# Mutating a minibinder against a grass X8 domain protein

The target was an X8 domain-containing protein from Poaceae.

Target sequence: MASSTTVRFIFCALMLLMHRTTYAAAARRAPNFQQNQDGKTWCVAKPSTGEDALRANLEFACSESDCSAIQGTGGCSPLYGGVLLSRASVAMNAYYQAKGRNSWNCFFNGTGLIAITDPSLGTCKYA

Starting binder: DDDVDERNVLFRGTRTVKDSKGNEVTVELILARVSPDSDRVKSIVRITFASGRQFVLKQFVPGRLSELEKLKAEFRKDYSGPDQLAQFEDAQ

Everything said here about structure and binding comes from computational prediction, not measurement.

## Step 1

With Arg53 to Tyr, Phe55 to Leu, Phe60 to Trp and Gln84 to Met, predicted binding came out far weaker than for the incumbent, the starting binder.

On the binder's fourth strand, Phe55 had rested against target Thr117 and Pro119, and Phe60 against target Ser103 and Ile114. Gln84, in the second helix, had touched target Pro47. The variant had no reliable pose, so the damage could not be located.

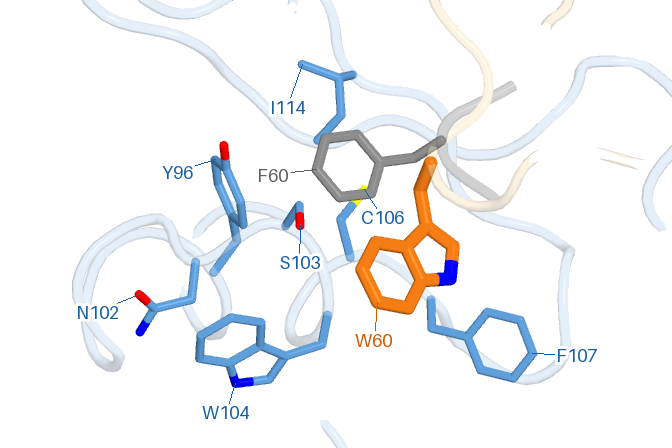
Phe60 to Trp near target Ser103, Phe107 and Ile114, with the old side chain gray, the new one orange and target residues blue. Each close-up shows one of several predicted models, with close polar atoms joined by dashes; the text counts only contacts that most of the models share.

## Step 2

The binder was altered by Asp1 to Gly, Val61 to Gln, Ala86 to Val and Gln87 to Phe. Its predicted grip loosened greatly.

Gln87 had hydrogen-bonded to the target's Ala45 backbone and Ser89, which a phenyl ring cannot do. Val61 had offered a nonpolar surface to target Phe107. Either change might have mattered, but no dependable pose emerged.

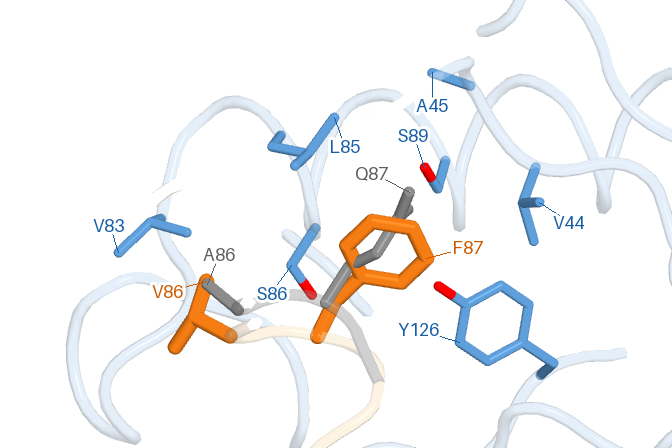
Gln87 to Phe and Ala86 to Val, with target Ala45, Leu85 and Ser89.

## Step 3

The variant carrying Arg53 to Ser, Phe60 to Trp, Asp78 to Ala and Tyr79 to Phe was predicted to be a much weaker binder.

Asp78, in the first helix, had hydrogen-bonded to target Ser48, and both it and Tyr79 had leaned on target Pro47. Alanine's side chain cannot hydrogen-bond, a plausible cost, though the variant's placement was uncertain.

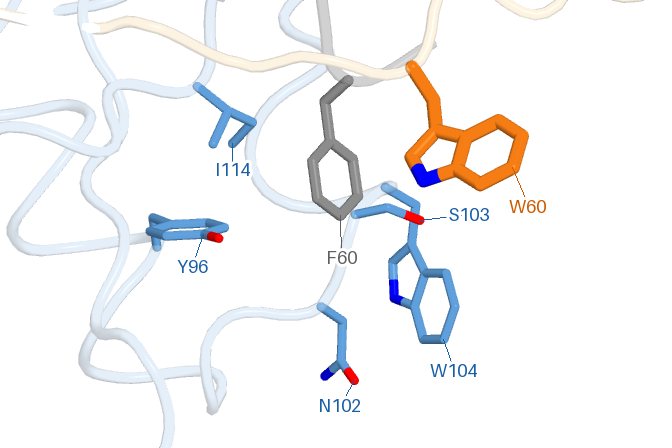
Phe60 to Trp, overlaid on the earlier pose near target Ser103, Trp104 and Ile114.

## Step 4

Next came Asp3 to Tyr, Val56 to Arg, Leu57 to Val and Phe88 to Ser. The prediction was sharply reduced binding.

Val56 had paired backbone to backbone with target Ile116, while Leu57 lay against target Ala115. A long, charged arginine and a shorter valine may have suited this nonpolar stretch poorly, but there was no trustworthy pose to check.

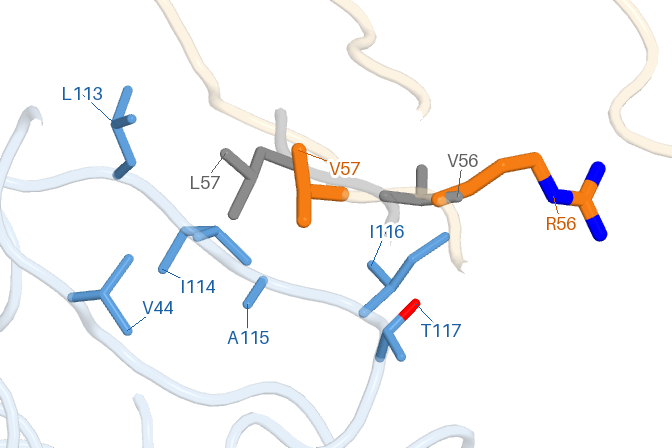
Val56 to Arg and Leu57 to Val, overlaid on the earlier pose beside target Ala115 and Ile116.

## Step 5

The outcome of Lys58 to Ser, Phe60 to Tyr, Glu74 to Lys and Asp90 to Glu was a large predicted loss of binding.

Glu74, in the first helix, had formed a salt bridge with target Lys46, so reversing its charge could have caused repulsion. Lys58 had bonded to target Ile114 through its backbone, as serine also could. The model found no convincing arrangement.

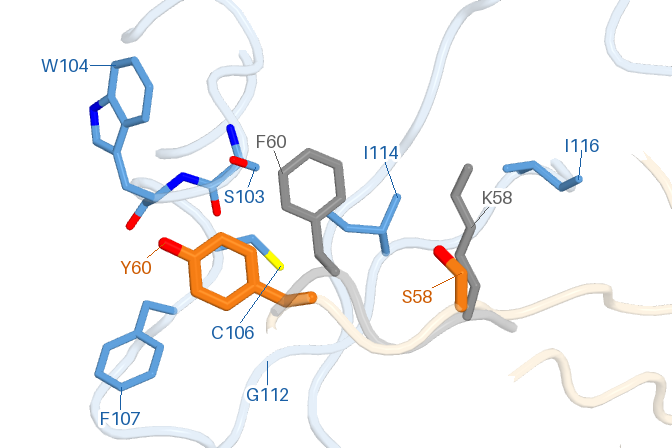
Phe60 to Tyr and Lys58 to Ser, with target Ser103, Ile114 and Ile116.

## Step 6

With Val56 to Ser, Glu74 to Arg, Gln84 to Leu and Asp90 to Glu, computed binding came out far below the incumbent's.

Again a positive charge replaced the partner of target Lys46, and serine offered less nonpolar surface than valine for target Ile116. Both explanations remained tentative without a reliable pose.

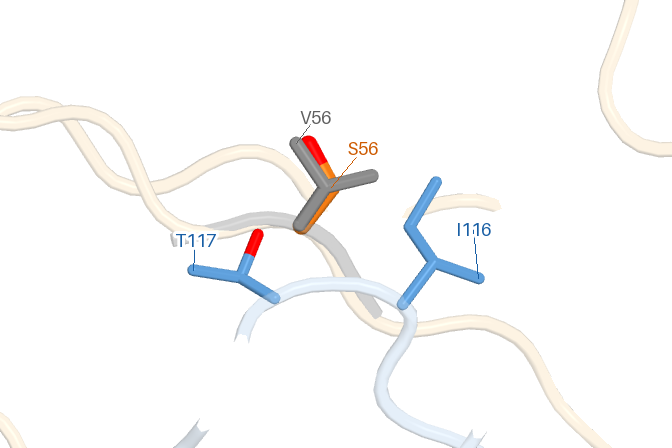
Val56 to Ser, overlaid on the earlier pose beside target Ile116 and Thr117.

## Step 7

The binder received Asp78 to Lys and Gln87 to Val. Its modelled hold on the target slackened severely.

Both original side chains had made hydrogen bonds, Asp78 to target Ser48 and Gln87 to target Ala45 and Ser89. Lysine cannot accept such bonds as aspartate does, and valine is short and nonpolar. The pose was unresolved, and neither mutation could be singled out.

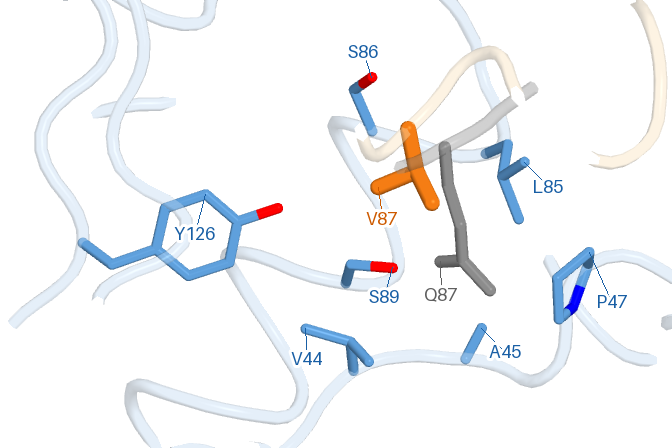
Gln87 to Val among target Ala45, Leu85, Ser86 and Ser89.

## Step 8

As a variant of the incumbent, Glu74 to Asp with Asp78 to Glu was a weaker binder in the prediction.

Glu78 kept the hydrogen bonds to target Ser48 and also touched target Lys46. Asp74, however, lost the salt bridge, and in the shifted pose binder Lys77 left target Ser48. Both charges were preserved, which suggested that reach mattered too: aspartate is one carbon shorter than glutamate.

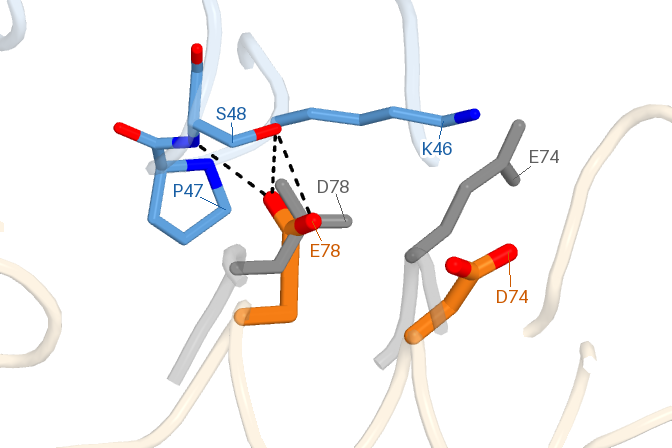
Asp78 to Glu and Glu74 to Asp, with target Lys46, Pro47 and Ser48.

## Step 9

This step combined Asp1 to Val, Asp78 to Phe, Ala86 to Arg and Gln92 to Asn. The predicted verdict was much poorer binding.

Of these positions, only Asp78 had touched the target steadily. Replacing the hydrogen-bond partner of target Ser48 with a bulky ring was the likeliest cause, although the variant could not be placed with confidence.

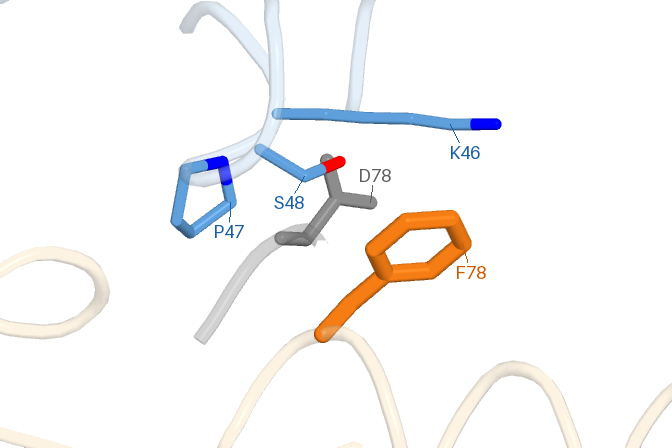
Asp78 to Phe beside target Lys46, Pro47 and Ser48.

## Step 10

The result of Phe55 to Tyr, Phe60 to Met, Tyr79 to Leu and Glu89 to Ile was a steep fall in predicted binding.

Phe55 had met target Thr117 and Pro119, Phe60 target Ser103 and Ile114, and Tyr79 target Pro47. Aromatic rings often stack well on proline, so losing the ring at 79 may have hurt. No credible pose was available to confirm this.

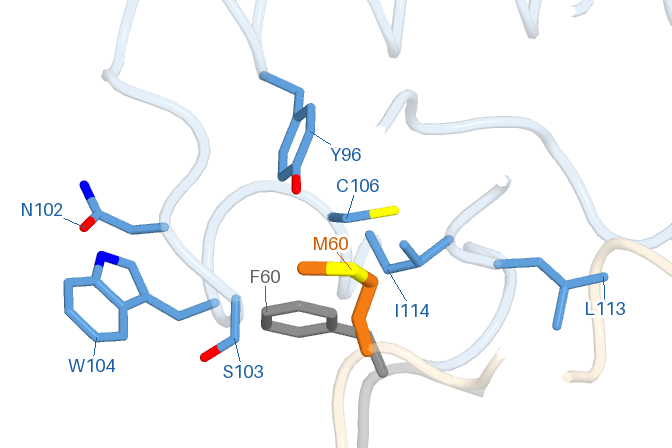
Phe60 to Met, overlaid on the earlier pose near target Ser103, Trp104 and Ile114.

## Step 11

With Leu57 to Ala, Gln59 to Gly, Glu74 to Gln and Asp90 to Thr, binding was predicted to be weaker than the incumbent's.

Ala57 still touched target Ala115 and added Leu113, but Gly59 and neutral Gln74 made no lasting contact. As the pose moved, binder Val61 left target Phe107 and binder Lys77 left target Ser48. The missing salt bridge to target Lys46 probably contributed, as might glycine's poor fit to strands.

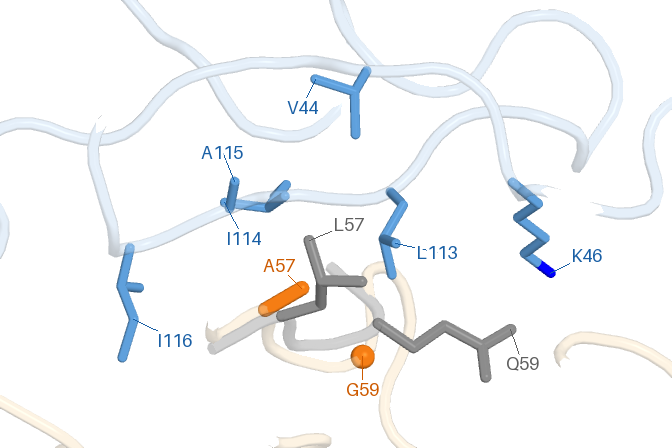
Leu57 to Ala and Gln59 to Gly, with target Lys46, Leu113 and Ala115.

## Step 12

The binder was changed by Arg53 to Lys and Tyr79 to Leu. Its predicted grip became far looser.

Arg53 had only grazed target Asp118, Ser120 and Leu121, and lysine kept its charge. Suspicion therefore fell more on removing the Tyr79 ring from target Pro47, though the mutations were not separated and the pose was uncertain.

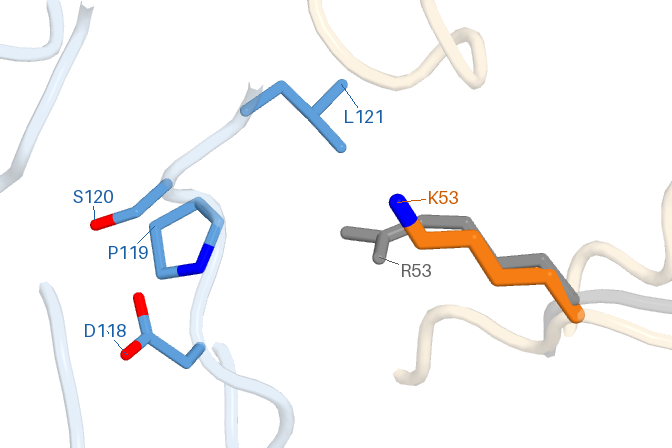
Arg53 to Lys, overlaid on the earlier pose near target Asp118, Ser120 and Leu121.

## Step 13

The variant with Gln54 to Thr and Gln84 to Leu was computed to bind less well than the incumbent.

Gln54 had brushed target Thr117, and Gln84 had rested on target Pro47. No firm pose emerged, and these modest contacts did not explain the loss.

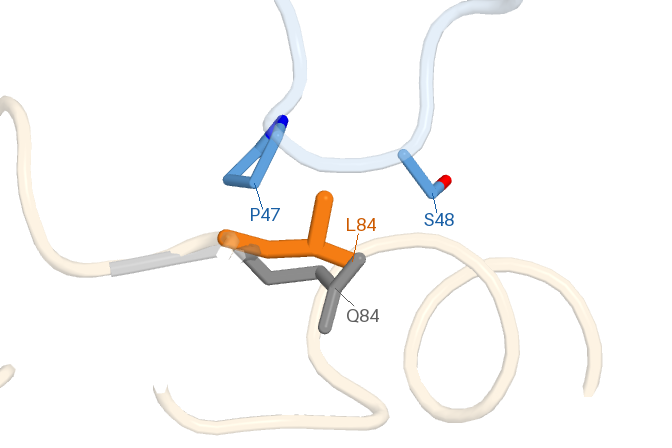
Gln84 to Leu, overlaid on the earlier pose beside target Pro47 and Ser48.

## Step 14

Next came Phe55 to Ile, Lys58 to Glu, Leu65 to Glu and Gln87 to Leu. The prediction was greatly enhanced binding, and this variant became the incumbent.

Leu87 gave up glutamine's hydrogen bonds and nestled against target Leu85, Ser86 and Ser89. Glu58 kept the backbone bond to target Ile114 and added contact with Ile116. Ile55 only skimmed the target where phenylalanine had packed, and position 65 still made no steady contact.

The pose shifted. Binder Arg53 gained a hydrogen bond to the target's Ser120 backbone, binder Val56 settled against target Thr117, and binder Glu74 against target Lys46. Binder Phe60 and Val61 lost their contacts, so these were evidently dispensable, as were the Gln87 hydrogen bonds. Leucine may have fitted where phenylalanine and valine had not, but no mutation could be credited alone.

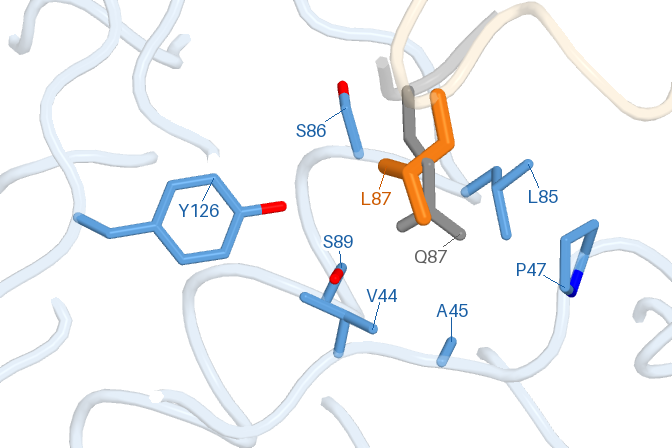
Gln87 to Leu among target Leu85, Ser86 and Ser89.

## Step 15

The outcome of Asp1 to Glu, Arg46 to Phe, Leu57 to Pro and Glu89 to Pro was a heavy loss of predicted binding against the new incumbent.

Leu57 had lain on target Ala115, amid the paired strand. Proline lacks a backbone amide hydrogen and distorts strands, so it may have broken that pairing. The other positions had made little or no contact, and the variant had no dependable pose.

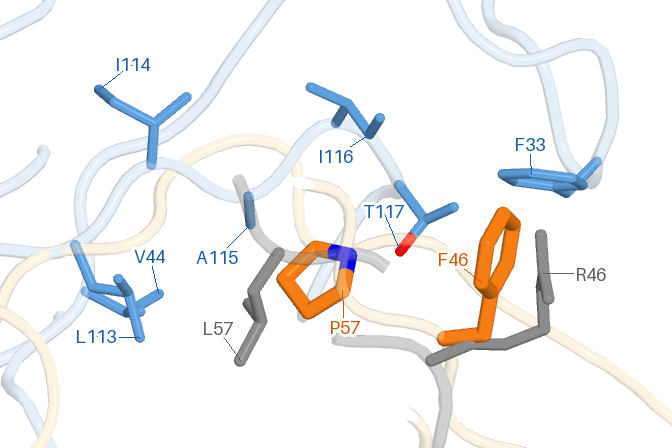
Leu57 to Pro and Arg46 to Phe, overlaid on the earlier pose with target Phe33, Leu113 and Ala115.

## Step 16

With Val56 to Ile and Lys77 to Arg, predicted binding came out stronger than for the incumbent, and both mutations were carried forward.

Ile56, a slightly larger residue that also favors strands, preserved valine's backbone bonds and packing with target Ile116 and Thr117. Arg77 hydrogen-bonded to target Ser48, which lysine had merely touched.

In the adjusted pose, binder Gln59 bonded to target Lys46 and binder Arg53 packed against target Leu121, while binder Asp78 lost its bond to the target's Ser48 backbone. The new contacts plausibly outweighed that loss, though neither mutation was tested alone.

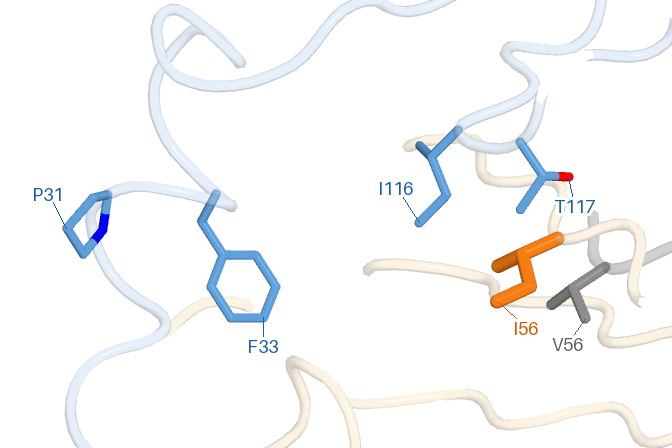
Val56 to Ile, with target Phe33, Ile116 and Thr117.

## Step 17

The binder was altered by Asp3 to Glu, Val4 to Phe, Glu58 to Gln and Phe88 to Thr. Its modelled grip weakened drastically.

It adopted a different pose. Thr88 lost the contact phenylalanine had made with target Val44. Gln58 retained the backbone bond to target Ile114 but no longer packed against it, and positions 3 and 4 lost faint contacts with target Asn32 and Phe33. Reduced nonpolar packing was a plausible cause.

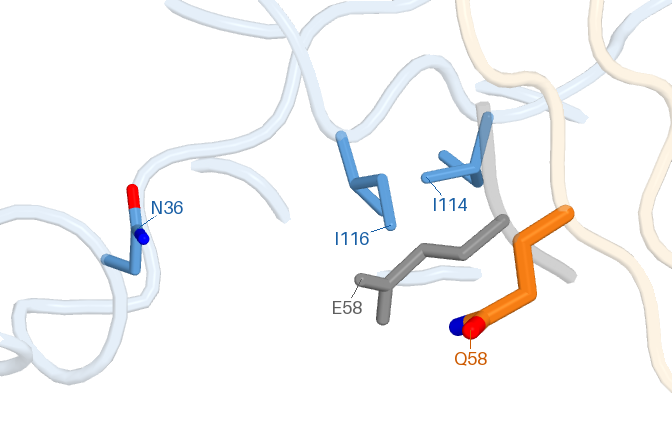
Glu58 to Gln, with target Asn36, Ile114 and Ile116.

## What the predictions favored

The best design came from step 16 and carried Ile55, Ile56, Glu58, Glu65, Arg77 and Leu87. It had a confidently modelled interface and was predicted to bind far better than the starting binder.

Final binder: DDDVDERNVLFRGTRTVKDSKGNEVTVELILARVSPDSDRVKSIVRITFASGRQIILEQFVPGRESELEKLKAEFRRDYSGPDQLALFEDAQ

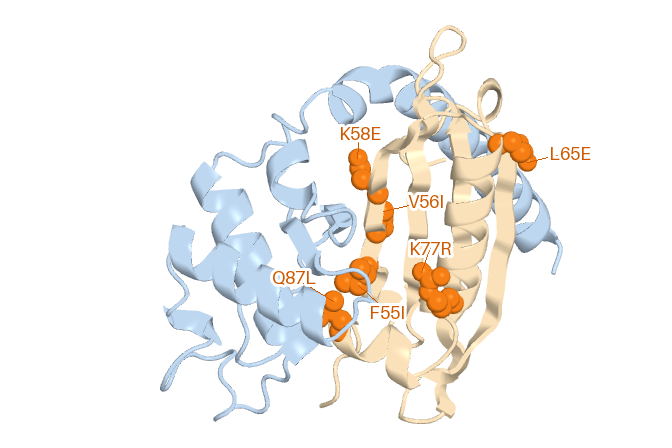
The final complex, with the target pale blue, the binder pale orange and side chains that differ from the start as orange spheres.

The predictions favored a binder strand paired with target Ile114 to Thr117, with a branched nonpolar residue at 56, leucine at 57 and glutamate at 58. On either side, binder Arg53 reached target Ser120 and Leu121, and binder Gln59 reached target Lys46.

The target's Lys46 to Ser48 loop was best served by a long acidic side chain at binder position 74, hydrogen-bonding Arg77 and Asp78, and Tyr79 against the proline. Nonpolar Leu87 and Phe88 covered target Leu85 and Val44, respectively.

The predictions argued against proline in the paired strand, arginine or serine at 56, a shortened, neutral or positive residue at 74, replacements for Asp78 or Tyr79, and small polar residues at 88. Because every step combined mutations, these preferences were inferences rather than isolated effects.